User: The target is a WXG100 family type VII secretion target from a Planctomycetota bacterium.

Target sequence: MQPGNIVAAAGRMQEAMEQLQIKWGATRDHWNDSMAERFEDQRIRPMLEQINTALPALSQMAQALQQALIQCGEPGERAGL

Starting antibody Fv, numbered sequentially along each chain: VH: QVQLVQSGGGLVKPGGSLRLSCAASGFTLSKYRMSWIRQAPGKGLEWVSDISLDGDTTEYADFVKGRLTISRDNVKNSMYLHMNSLRVEDTAVYYCARNGHYYDVWGQGTLVTVSA VL: EIVMTQSPGTLSLSPGETATLSCRASQMVIIVDVAWYQQRRGQAPRLLIYGASKRFTDTPDRFRGSGSGTDFILTISRLEPEDFAVYYCQYNMIYPLTFGQGTKLEIK

In silico complex, binder last:
């Protein structure tokens, strides 16, 4: 069980979310009618909200895994199982 | 000159109703998402509601709970907030604002006072 | 929900000084739709900064926005008497839309 893998995955998700928002912002500078608004409301906002929900859950998962590792082997002389 | 002119506030008793109006001047309302934002005396800004360009999609803060209804009449270049079942805690200045991903035009504010 | 937390709550300074106002978003990724508003006593709010760092029309160049991720800063250099007001940050993409609770900039 590897909390570091969860943290790395969260970091990649944050980067993708940032790029999406930048590119969508640039798109909205040129596309600003009711269809663009509907696409934002139906696709962009829900996706960002799902990512916002997932990131805290990943953080909680990493914390739980770290606590499990502490309980199993702190101070780590019995690691290796 | 781009502006939003508000009207329709006043004093009502708890459980009462009001309709707030927001008229756009110098720009076409149908090209913008619009918002209501309120500010209780001595308190900060609190988002209330949004309405899409064509009026088909609305969003509300949780405290609204079906008591406030946003609407727009793009022919009259106006937006409204229909307020029902008002409570004392709804006492605030209500602002309309143009939402182009930031609020660049604000109305002057309309005071709503709910008092027994 | 994105929570915008401003600090300090009140900042007491003299004209000519530099104010630094902080706005922190909750743990969500926050980009491009961050704005700063000024509200003078008895007036409606007005837009100062959008896109975290872009000055709105007629915003004096002594107002500078910066930051990324979850941490955003408004810096006001060479404070003028008219700058003593309340300042709000806001993120305008994910519902419910929220403002920070405000920072009051007052004369020392």
């Amino acid at each position: 069980m590897q909390p570091g893998n969860i943290v790395a995955a969260a970091g990649r998700m944050q980067e993708a979310m940032e790029q999406l928002q930048i590119k969508w912002g640039a798109t909205r500078d040129h596309w600003n009618d009711s269809m663009a608004e509907r696409f934002e409301d139906q696709r962009i906002r829900p996706m960002l909200e799902q990512i916002n929900t997932a990131l805290p859950a990943l953080s909680q998962m990493a914390q739980a895994l770290q606590q499990a590792l502490i309980q199993c082997g702190e101070p780590g002389e019995r690691a290796g199982l | 000159q781009v502006q939003l002119v508000q009207s329709g506030g006043g004093l009502v008793k708890p459980g009462g109703s009001l309709r707030l109006s927001c008229a756009a001047s110098g720009f076409t309302l149908s090209k913008y998402r619009m918002s209501w934002i309120r500010q209780a005396p001595g308190k900060g800004l609190e988002w209330v509601s949004d309405i899409s360009l064509d009026g088909d999609t609305t969003e509300y803060a949780d405290f609204v709970k079906g008591r406030l209804t946003i609407s727009r009449d793009n022919v009259k270049n106006s937006m409204y907030l229909h307020m029902n079942s008002l409570r004392v805690e709804d006492t605030a200045v209500y602002y309309c604002a143009r939402n182009g991903h930031y609020y660049d035009v604000w109305g002057q504010g309309t005071l709503v006072t709910v008092s027994a | 929900e994105i929570v915008m937390t401003q600090s300090p709550g009140t900042l007491s300074l003299s004209p000519g000084e530099t104010a630094t106002l902080s706005c922190r978003a909750s743990q969500m990724v926050i980009i491009v739709d961050v704005a700063w508003y000024q509200q003078r006593r008895g007036q409606a709010p007005r837009l100062l900064i959008y896109g975290a760092s872009k000055r709105f029309t007629d915003t004096p160049d002594r107002f500078r926005g910066s930051g990324s991720g979850t941490d955003f800063i408004l810096t006001i250099s060479r404070l003028e008497p008219e700058d003593f007001a309340v300042y709000y940050c806001q993120y305008n993409m994910i519902y419910p839309l929220t403002f920070g609770q405000g920072t009051k900039l007052e004369i020392k």

Model: All structures here are predicted, and each mutation's effect comes from comparing computed interfaces rather than from measurement.

User: The first variant combines heavy Arg33Asn and Ser52Tyr. Arg33 forms salt bridges with target Glu37 and Asp41, close to target Arg45, while Ser52 grazes Glu37. How does it fare?

Model: It scores below the starting design, which remains the baseline. No reliable pose emerges. Asparagine lacks the charge to pair with those acids, a plausible cost, though the bulky tyrosine could also interfere.

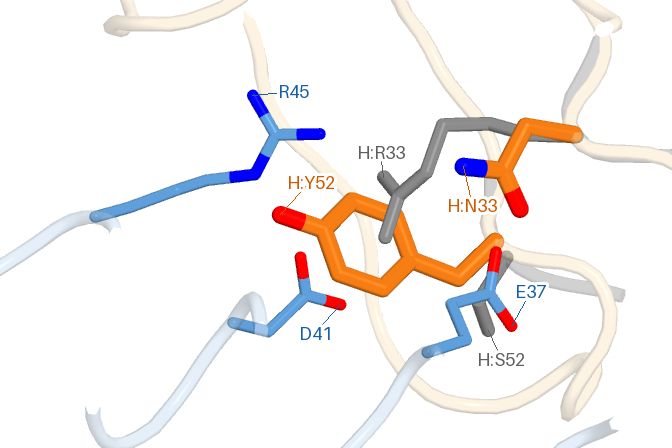
Heavy Arg33Asn and Ser52Tyr overlaid on the baseline pose near target Glu37, Asp41 and Arg45, with old side chains gray, new ones orange and target residues blue. These views use one predicted model apiece and draw its polar contacts as dashes; the text counts only contacts that most of the models share.

User: What about heavy Arg33Leu with light Tyr95Phe? Tyr95 rests against target Arg45.

Model: This also ranks lower, without a dependable pose. Both variants remove heavy Arg33, suggesting that its salt bridges matter, although neither isolates it.

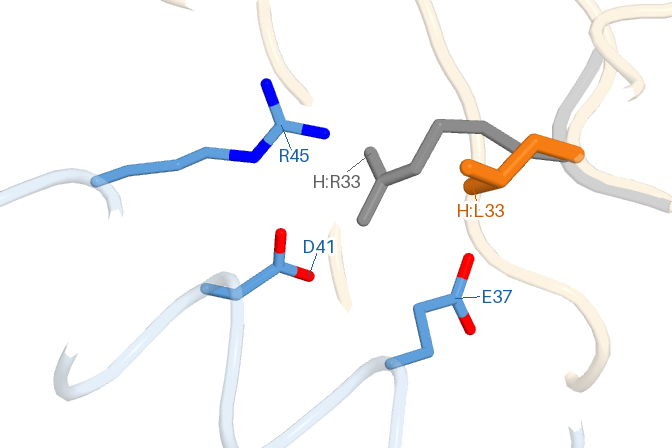
Heavy Arg33Leu overlaid on the baseline pose near target Glu37, Asp41 and Arg45.

User: Next are heavy Asp54Glu and light Met93Tyr. Asp54 pairs with target Arg38. Met93 lies against target Glu40, Arg45 and Leu48, with a backbone hydrogen bond to Arg45.

Model: The pair outperforms in silico and becomes the baseline. Heavy Glu54 keeps the salt bridge and also hydrogen-bonds to target Ser34. Light Tyr93 keeps methionine's contacts and adds a hydrogen bond to Glu40. The extra polar reach may help, but the pose also shifts, pairing light Asp33 with target Arg28 and breaking hydrogen bonds elsewhere, so the credit cannot be divided.

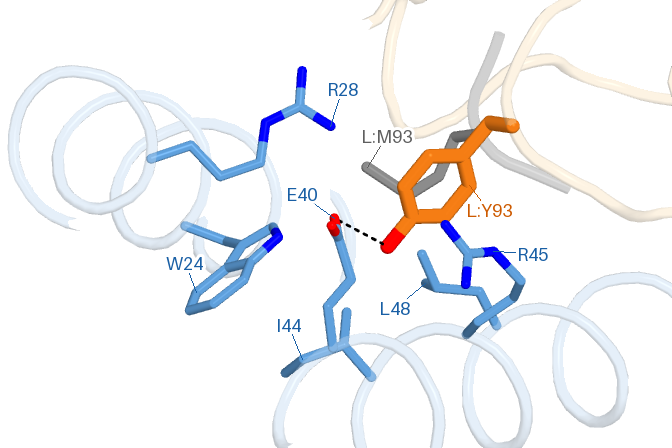
Light Met93Tyr among target Trp24, Arg28, Glu40, Ile44, Arg45 and Leu48.

User: And heavy Leu53Arg with light Val29Ile? Leu53 touches target Asp33, Ser34 and Glu37, and its backbone hydrogen-bonds to Glu37. Val29 has no consistent contact.

Model: This is predicted to be beneficial, and both mutations carry forward. Heavy Arg53 retains the backbone bond, adding a salt bridge to Glu37 and a hydrogen bond to the backbone of target Asp33. Light Ile29 still makes no stable contact, so a positive charge on this acidic patch is the likelier explanation.

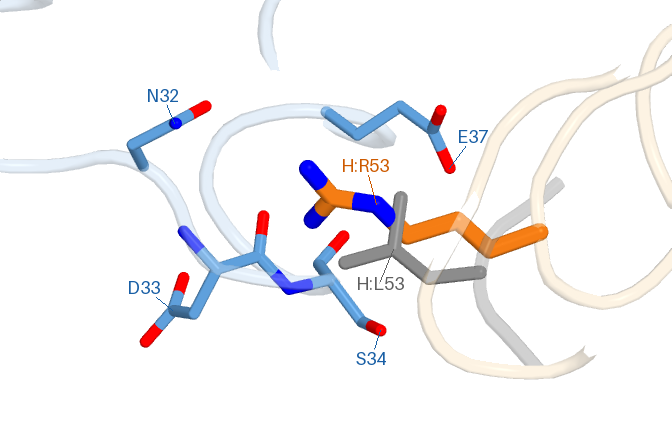
Heavy Leu53Arg beside target Asn32, Asp33, Ser34 and Glu37.

User: Consider light Ile30Asp and Ile31Ser. Ile30 sits against target Glu18, Gln21 and Ile22, and Ile31 against Gln21.

Model: The variant scores far below the baseline and has no credible pose. Removing two neighboring hydrophobic side chains may leave CDR-L1 too little packing against this helix.

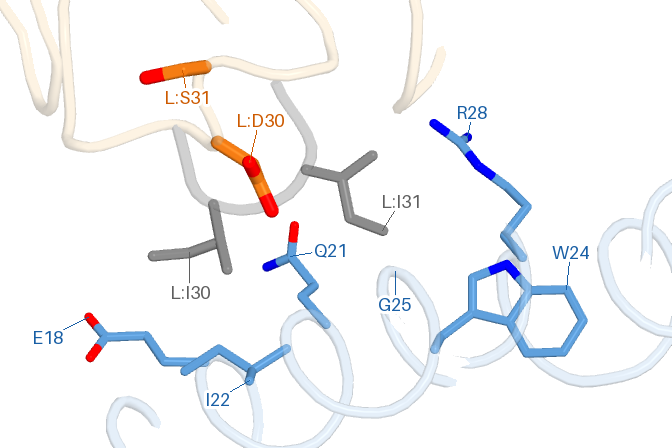
Light Ile30Asp and Ile31Ser overlaid on the baseline pose near target Glu18, Gln21, Ile22 and Arg28.

User: Suppose light Ile30Asp is paired instead with light Ile94Val, where Ile94 touches target Leu48.

Model: That ranks far lower too, again with no trustworthy pose. Valine is a small change, so suspicion falls on adding an acid to CDR-L1 as it stands, though Ile30Asp is not tested alone.

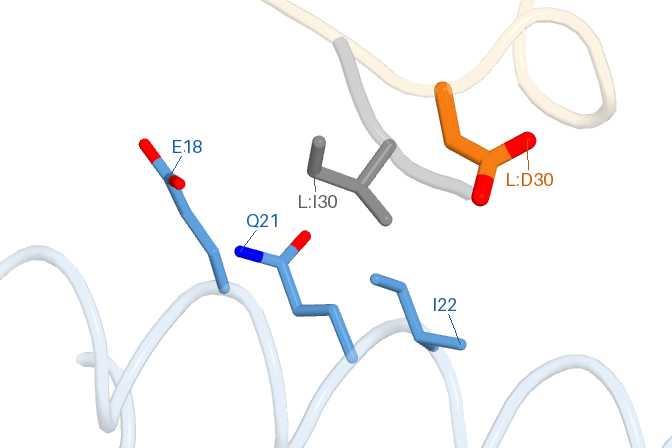
Light Ile30Asp overlaid on the baseline pose near target Glu18, Gln21 and Ile22.

User: How about heavy Ser52Asp and light Asp33Asn? Ser52 brushes target Glu37 and Asp41, while light Asp33 forms a salt bridge with target Arg28.

Model: The prediction is strongly deleterious, and the pose is unresolved. Heavy Asp52 would put a negative charge beside two target acids, so repulsion is plausible. The light mutation's share is unknown.

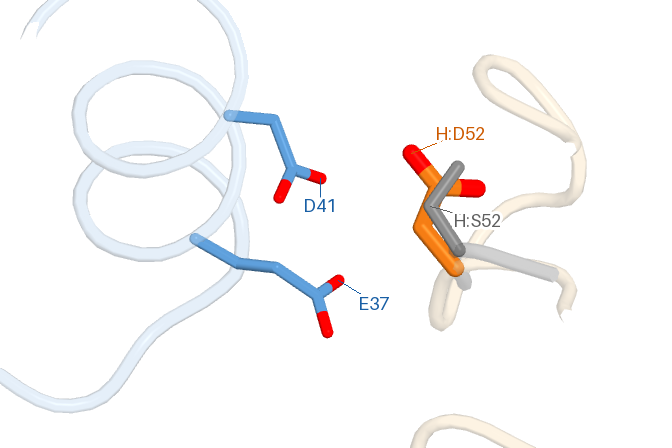
Heavy Ser52Asp beside target Glu37 and Asp41.

User: Take light Ile31Asp with the reversion Tyr93Met. Ile31 touches target Gln21. Tyr93 now hydrogen-bonds to target Trp24 and Glu40, and lies against Glu40 and Arg45.

Model: The result is about neutral, so the baseline stays. Light Asp31 makes no lasting contact. Met93 contacts Glu40, Arg45 and Leu48 and keeps the backbone bond to Arg45, while heavy His101 regains a hydrogen bond to Glu40. That may compensate, and it suggests that tyrosine's hydroxyl is dispensable.

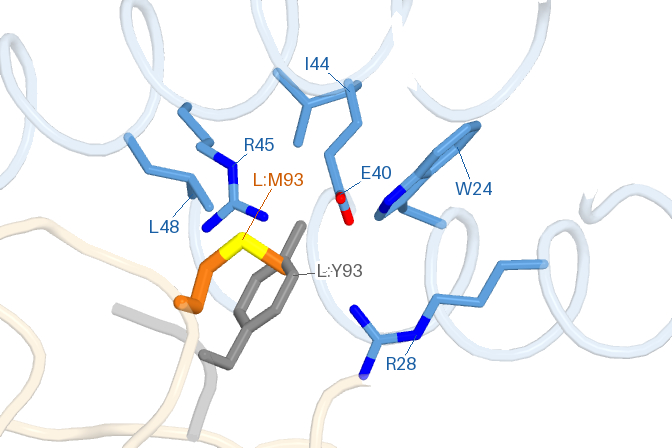
Light Tyr93Met among target Trp24, Arg28, Glu40, Ile44, Arg45 and Leu48.

User: What if heavy Ser52Arg, at the edge of target Glu37 and Asp41, comes with heavy Thr57Ala? Thr57 touches Asp41.

Model: It ranks about level with the baseline and is not kept. Heavy Arg52 gains a salt bridge to Asp41 and leans on Glu37, but approaches the positive target Arg38. Ala57 loses threonine's contact. The gains and costs may cancel.

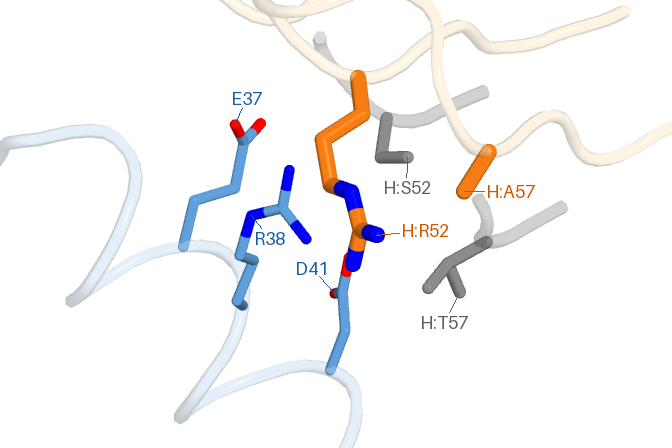
Heavy Ser52Arg and Thr57Ala near target Glu37, Arg38 and Asp41.

User: Now light Ile30Asp and Asp33Asn come together. Ile30 still contacts target Glu18, Gln21 and Ile22, and light Asp33 pairs with target Arg28.

Model: This combination scores above the baseline and replaces it. The pose shifts, and light Asp30 lies against Glu18 and Gln21, hydrogen-bonding to the latter, while Asn33 only skims Gln21 and Arg28. Light Gln27 gains a hydrogen bond to the backbone of target Asn52, and heavy His101 gains one to Glu40.

Both mutations appeared earlier in variants that ranked far lower. Together they move a negative charge along CDR-L1 without adding one, which may suit a loop facing Glu18.

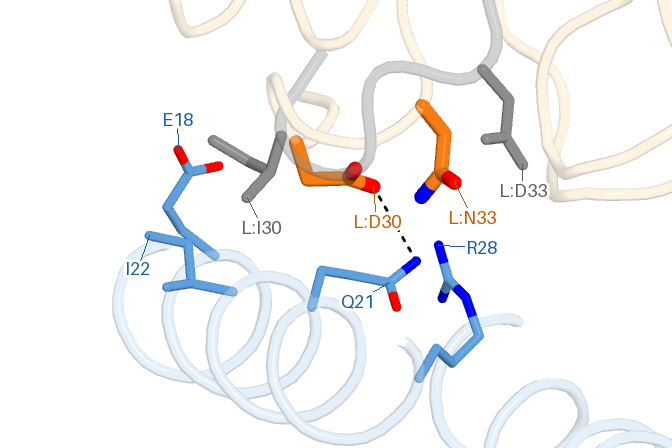
Light Ile30Asp and Asp33Asn near target Glu18, Gln21, Ile22 and Arg28.

User: From there, what do light Asp30Gly and Val32Ser do? Asp30 has that bond to target Gln21, and Val32 rests on Gln21 and Ile22.

Model: They underperform by a wide margin in silico. Light Gly30 scarcely reaches Gln21, Ser32 has no persistent contact, and heavy His101 loses its hold on target Arg28 and Glu40. The smaller residues probably leave the loop poorly seated on the helix.

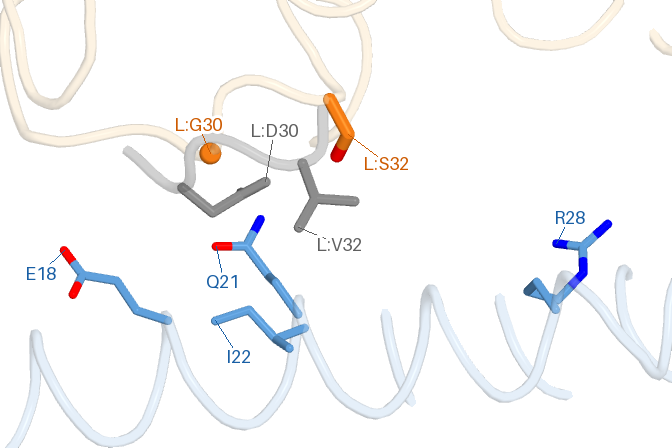
Light Asp30Gly and Val32Ser near target Glu18, Gln21, Ile22 and Arg28.

User: And heavy Gly100Asn with light Ile94Val? Gly100 has no regular contact, while Ile94 touches target Leu48 and Glu49.

Model: The pair is predicted to be neutral, leaving the baseline unchanged. Light Val94 preserves both contacts, and heavy Asn100 just grazes target Asn32. A slightly smaller branched hydrophobic residue seems sufficient at light 94.

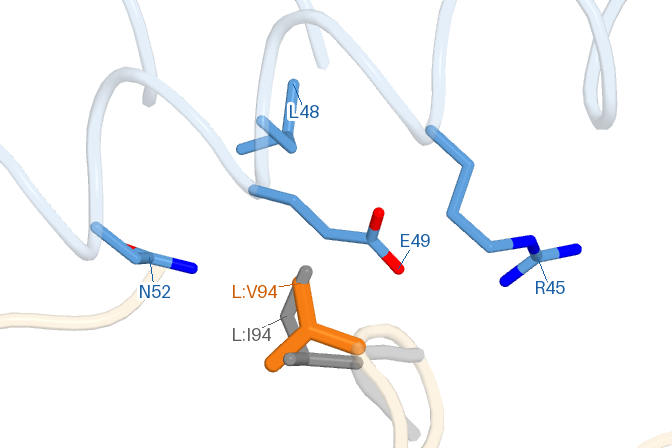
Light Ile94Val near target Arg45, Leu48, Glu49 and Asn52.

User: Another variant has light Gln27Tyr and Tyr93Arg. Gln27 hydrogen-bonds to target Asn52 and touches Pro56. Tyr93 contacts target Gln21, Glu40, Arg45 and Leu48.

Model: It ranks far lower, with no convincing pose. Tyrosine may be unable to reproduce the bonds of light Gln27, and arginine would bring a like charge near target Arg45. Either could be responsible.

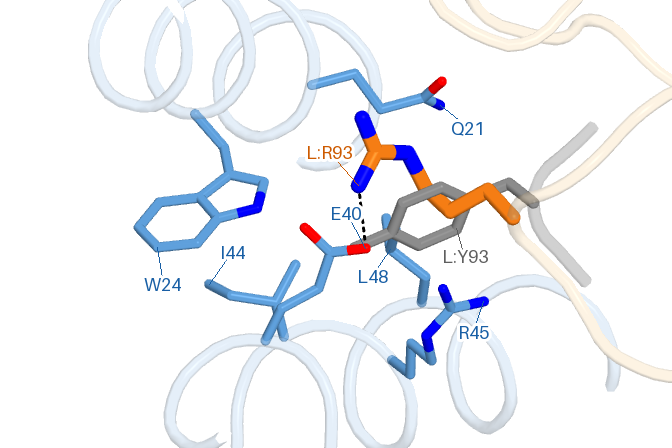
Light Tyr93Arg among target Gln21, Trp24, Glu40, Ile44, Arg45 and Leu48.

User: What about heavy His101Asp and light Ile29Arg? His101 lies against target Arg28 and Glu40, hydrogen-bonding to Glu40. Ile29 brushes target Met17 and Glu18.

Model: This scores well below the baseline, even though heavy Asp101 forms a salt bridge with Arg28 and light Arg29 hydrogen-bonds to target Asn52. The histidine's contacts disappear, as do CDR-L1 contacts with Glu18 and the Asn52 backbone. The new bonds apparently fail to repay those losses.

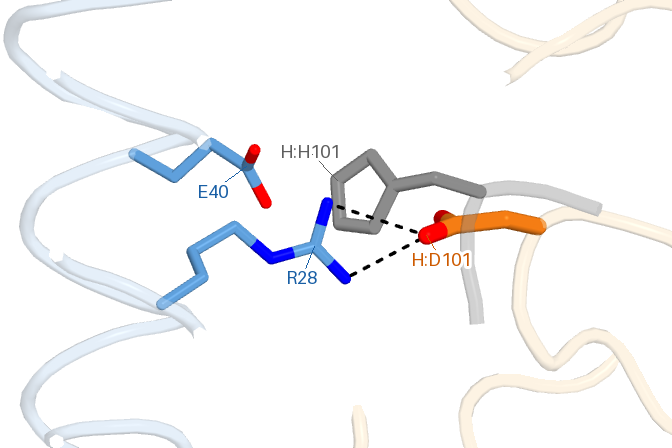
Heavy His101Asp beside target Arg28 and Glu40.

User: Then light Ile31Gln and Tyr95Ser? The Ile31 backbone hydrogen-bonds to target Glu18, and Tyr95 lies against target Arg45.

Model: These are predicted to be highly deleterious. Neither new residue holds a contact. Since light 31 tolerated aspartate in an earlier baseline, losing the aromatic ring against Arg45 may be the larger cost.

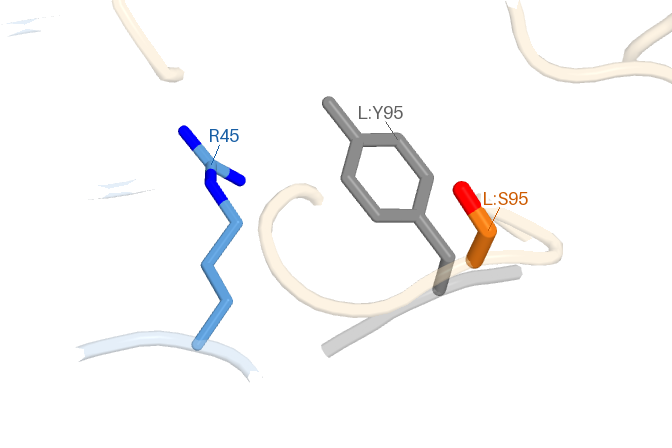
Light Tyr95Ser beside target Arg45.

User: How do light Tyr93Pro and Ile94Thr fare? Tyr93 spans target Gln21, Glu40, Arg45 and Leu48, and Ile94 touches Leu48 and Glu49.

Model: The variant underperforms heavily in silico. Light Thr94 keeps both contacts, but Pro93 retains only Leu48 and the backbone bond to Arg45. Lost packing at 93 is the likely cause, perhaps compounded by proline constraining the loop.

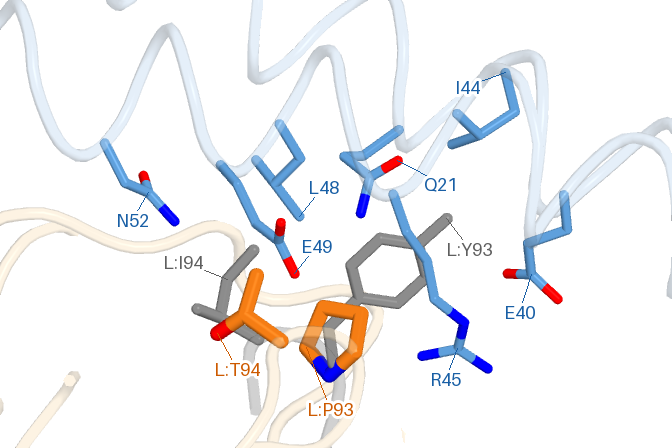
Light Tyr93Pro and Ile94Thr near target Glu40, Arg45, Leu48 and Glu49.

User: Suppose heavy Arg33Leu comes with light Ile94Tyr. Arg33 still bridges target Glu37 and Asp41, and Ile94 still meets Leu48 and Glu49.

Model: It scores far below the baseline, and no pose is dependable. This fits the earlier replacements of heavy Arg33, although a large ring at light 94 might also crowd the interface.

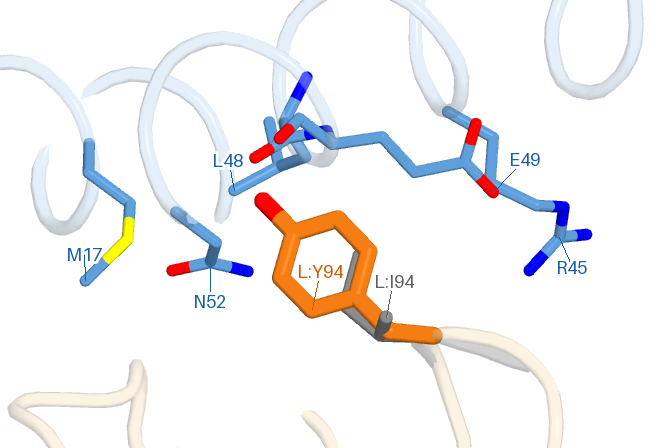
Light Ile94Tyr overlaid on the baseline pose near target Arg45, Leu48, Glu49 and Asn52.

User: And light Ile31Arg with Tyr93Asn? Ile31 has its backbone bond to target Glu18, and Tyr93 its broad contact around Glu40 and Arg45.

Model: That ranks much lower. Light Arg31 finds no stable partner, Asn93 keeps only the backbone bond to Arg45, and CDR-L1 loses packing against target Glu18 and Ile22. Asparagine is probably too short and polar to fill the space that tyrosine or methionine occupies.

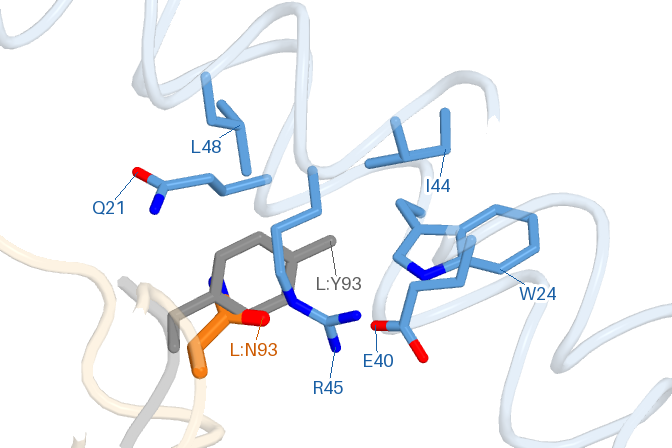
Light Tyr93Asn among target Gln21, Trp24, Glu40, Ile44, Arg45 and Leu48.

User: Which design is best overall?

Model: It is the one carrying heavy Leu53Arg and Asp54Glu with light Val29Ile, Ile30Asp, Asp33Asn and Met93Tyr. It ranks far above the starting design, and its predicted interface is moderately confident.

Final sequence: VH: QVQLVQSGGGLVKPGGSLRLSCAASGFTLSKYRMSWIRQAPGKGLEWVSDISREGDTTEYADFVKGRLTISRDNVKNSMYLHMNSLRVEDTAVYYCARNGHYYDVWGQGTLVTVSA VL: EIVMTQSPGTLSLSPGETATLSCRASQMIDIVNVAWYQQRRGQAPRLLIYGASKRFTDTPDRFRGSGSGTDFILTISRLEPEDFAVYYCQYNYIYPLTFGQGTKLEIK

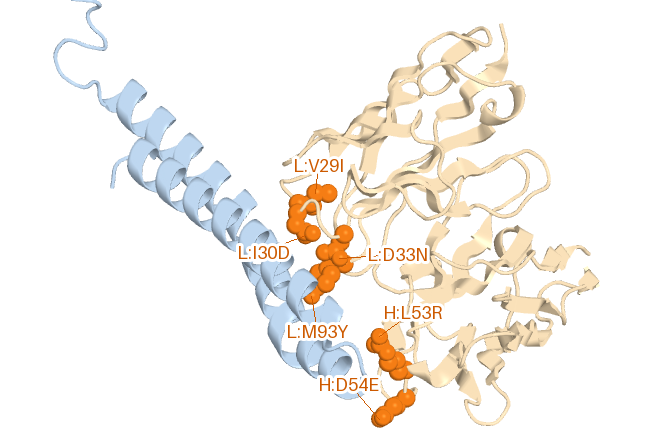
The final complex, with the target pale blue, the binder pale orange and side chains that differ from the start as orange spheres.

User: What does this target want from a binder?

Model: On the heavy chain, the predictions favor complementary charges: Arg33 against target Glu37 and Asp41, Arg53 against Glu37, and Glu54 and Asp56 against Arg38. They also favor His101, which contacts both target Arg28 and Glu40.

On the light chain, they favor a large uncharged residue at 93, tyrosine or methionine, across target Glu40, Arg45 and Leu48. Beside it belong isoleucine or valine at 94 against Leu48, and Tyr95 against Arg45. In CDR-L1, they favor Gln27 bonding to target Asn52, Val32 against Gln21 and Ile22, and Asp30 bonding to Gln21 when accompanied by Asn33.

Because the mutations come in pairs, these individual roles are inferences. The predictions argue against removing heavy Arg33, placing an acid at heavy 52 or 101, shrinking light 32 or 95, and putting proline, asparagine or arginine at light 93. They also caution against trading established packing for a single new salt bridge.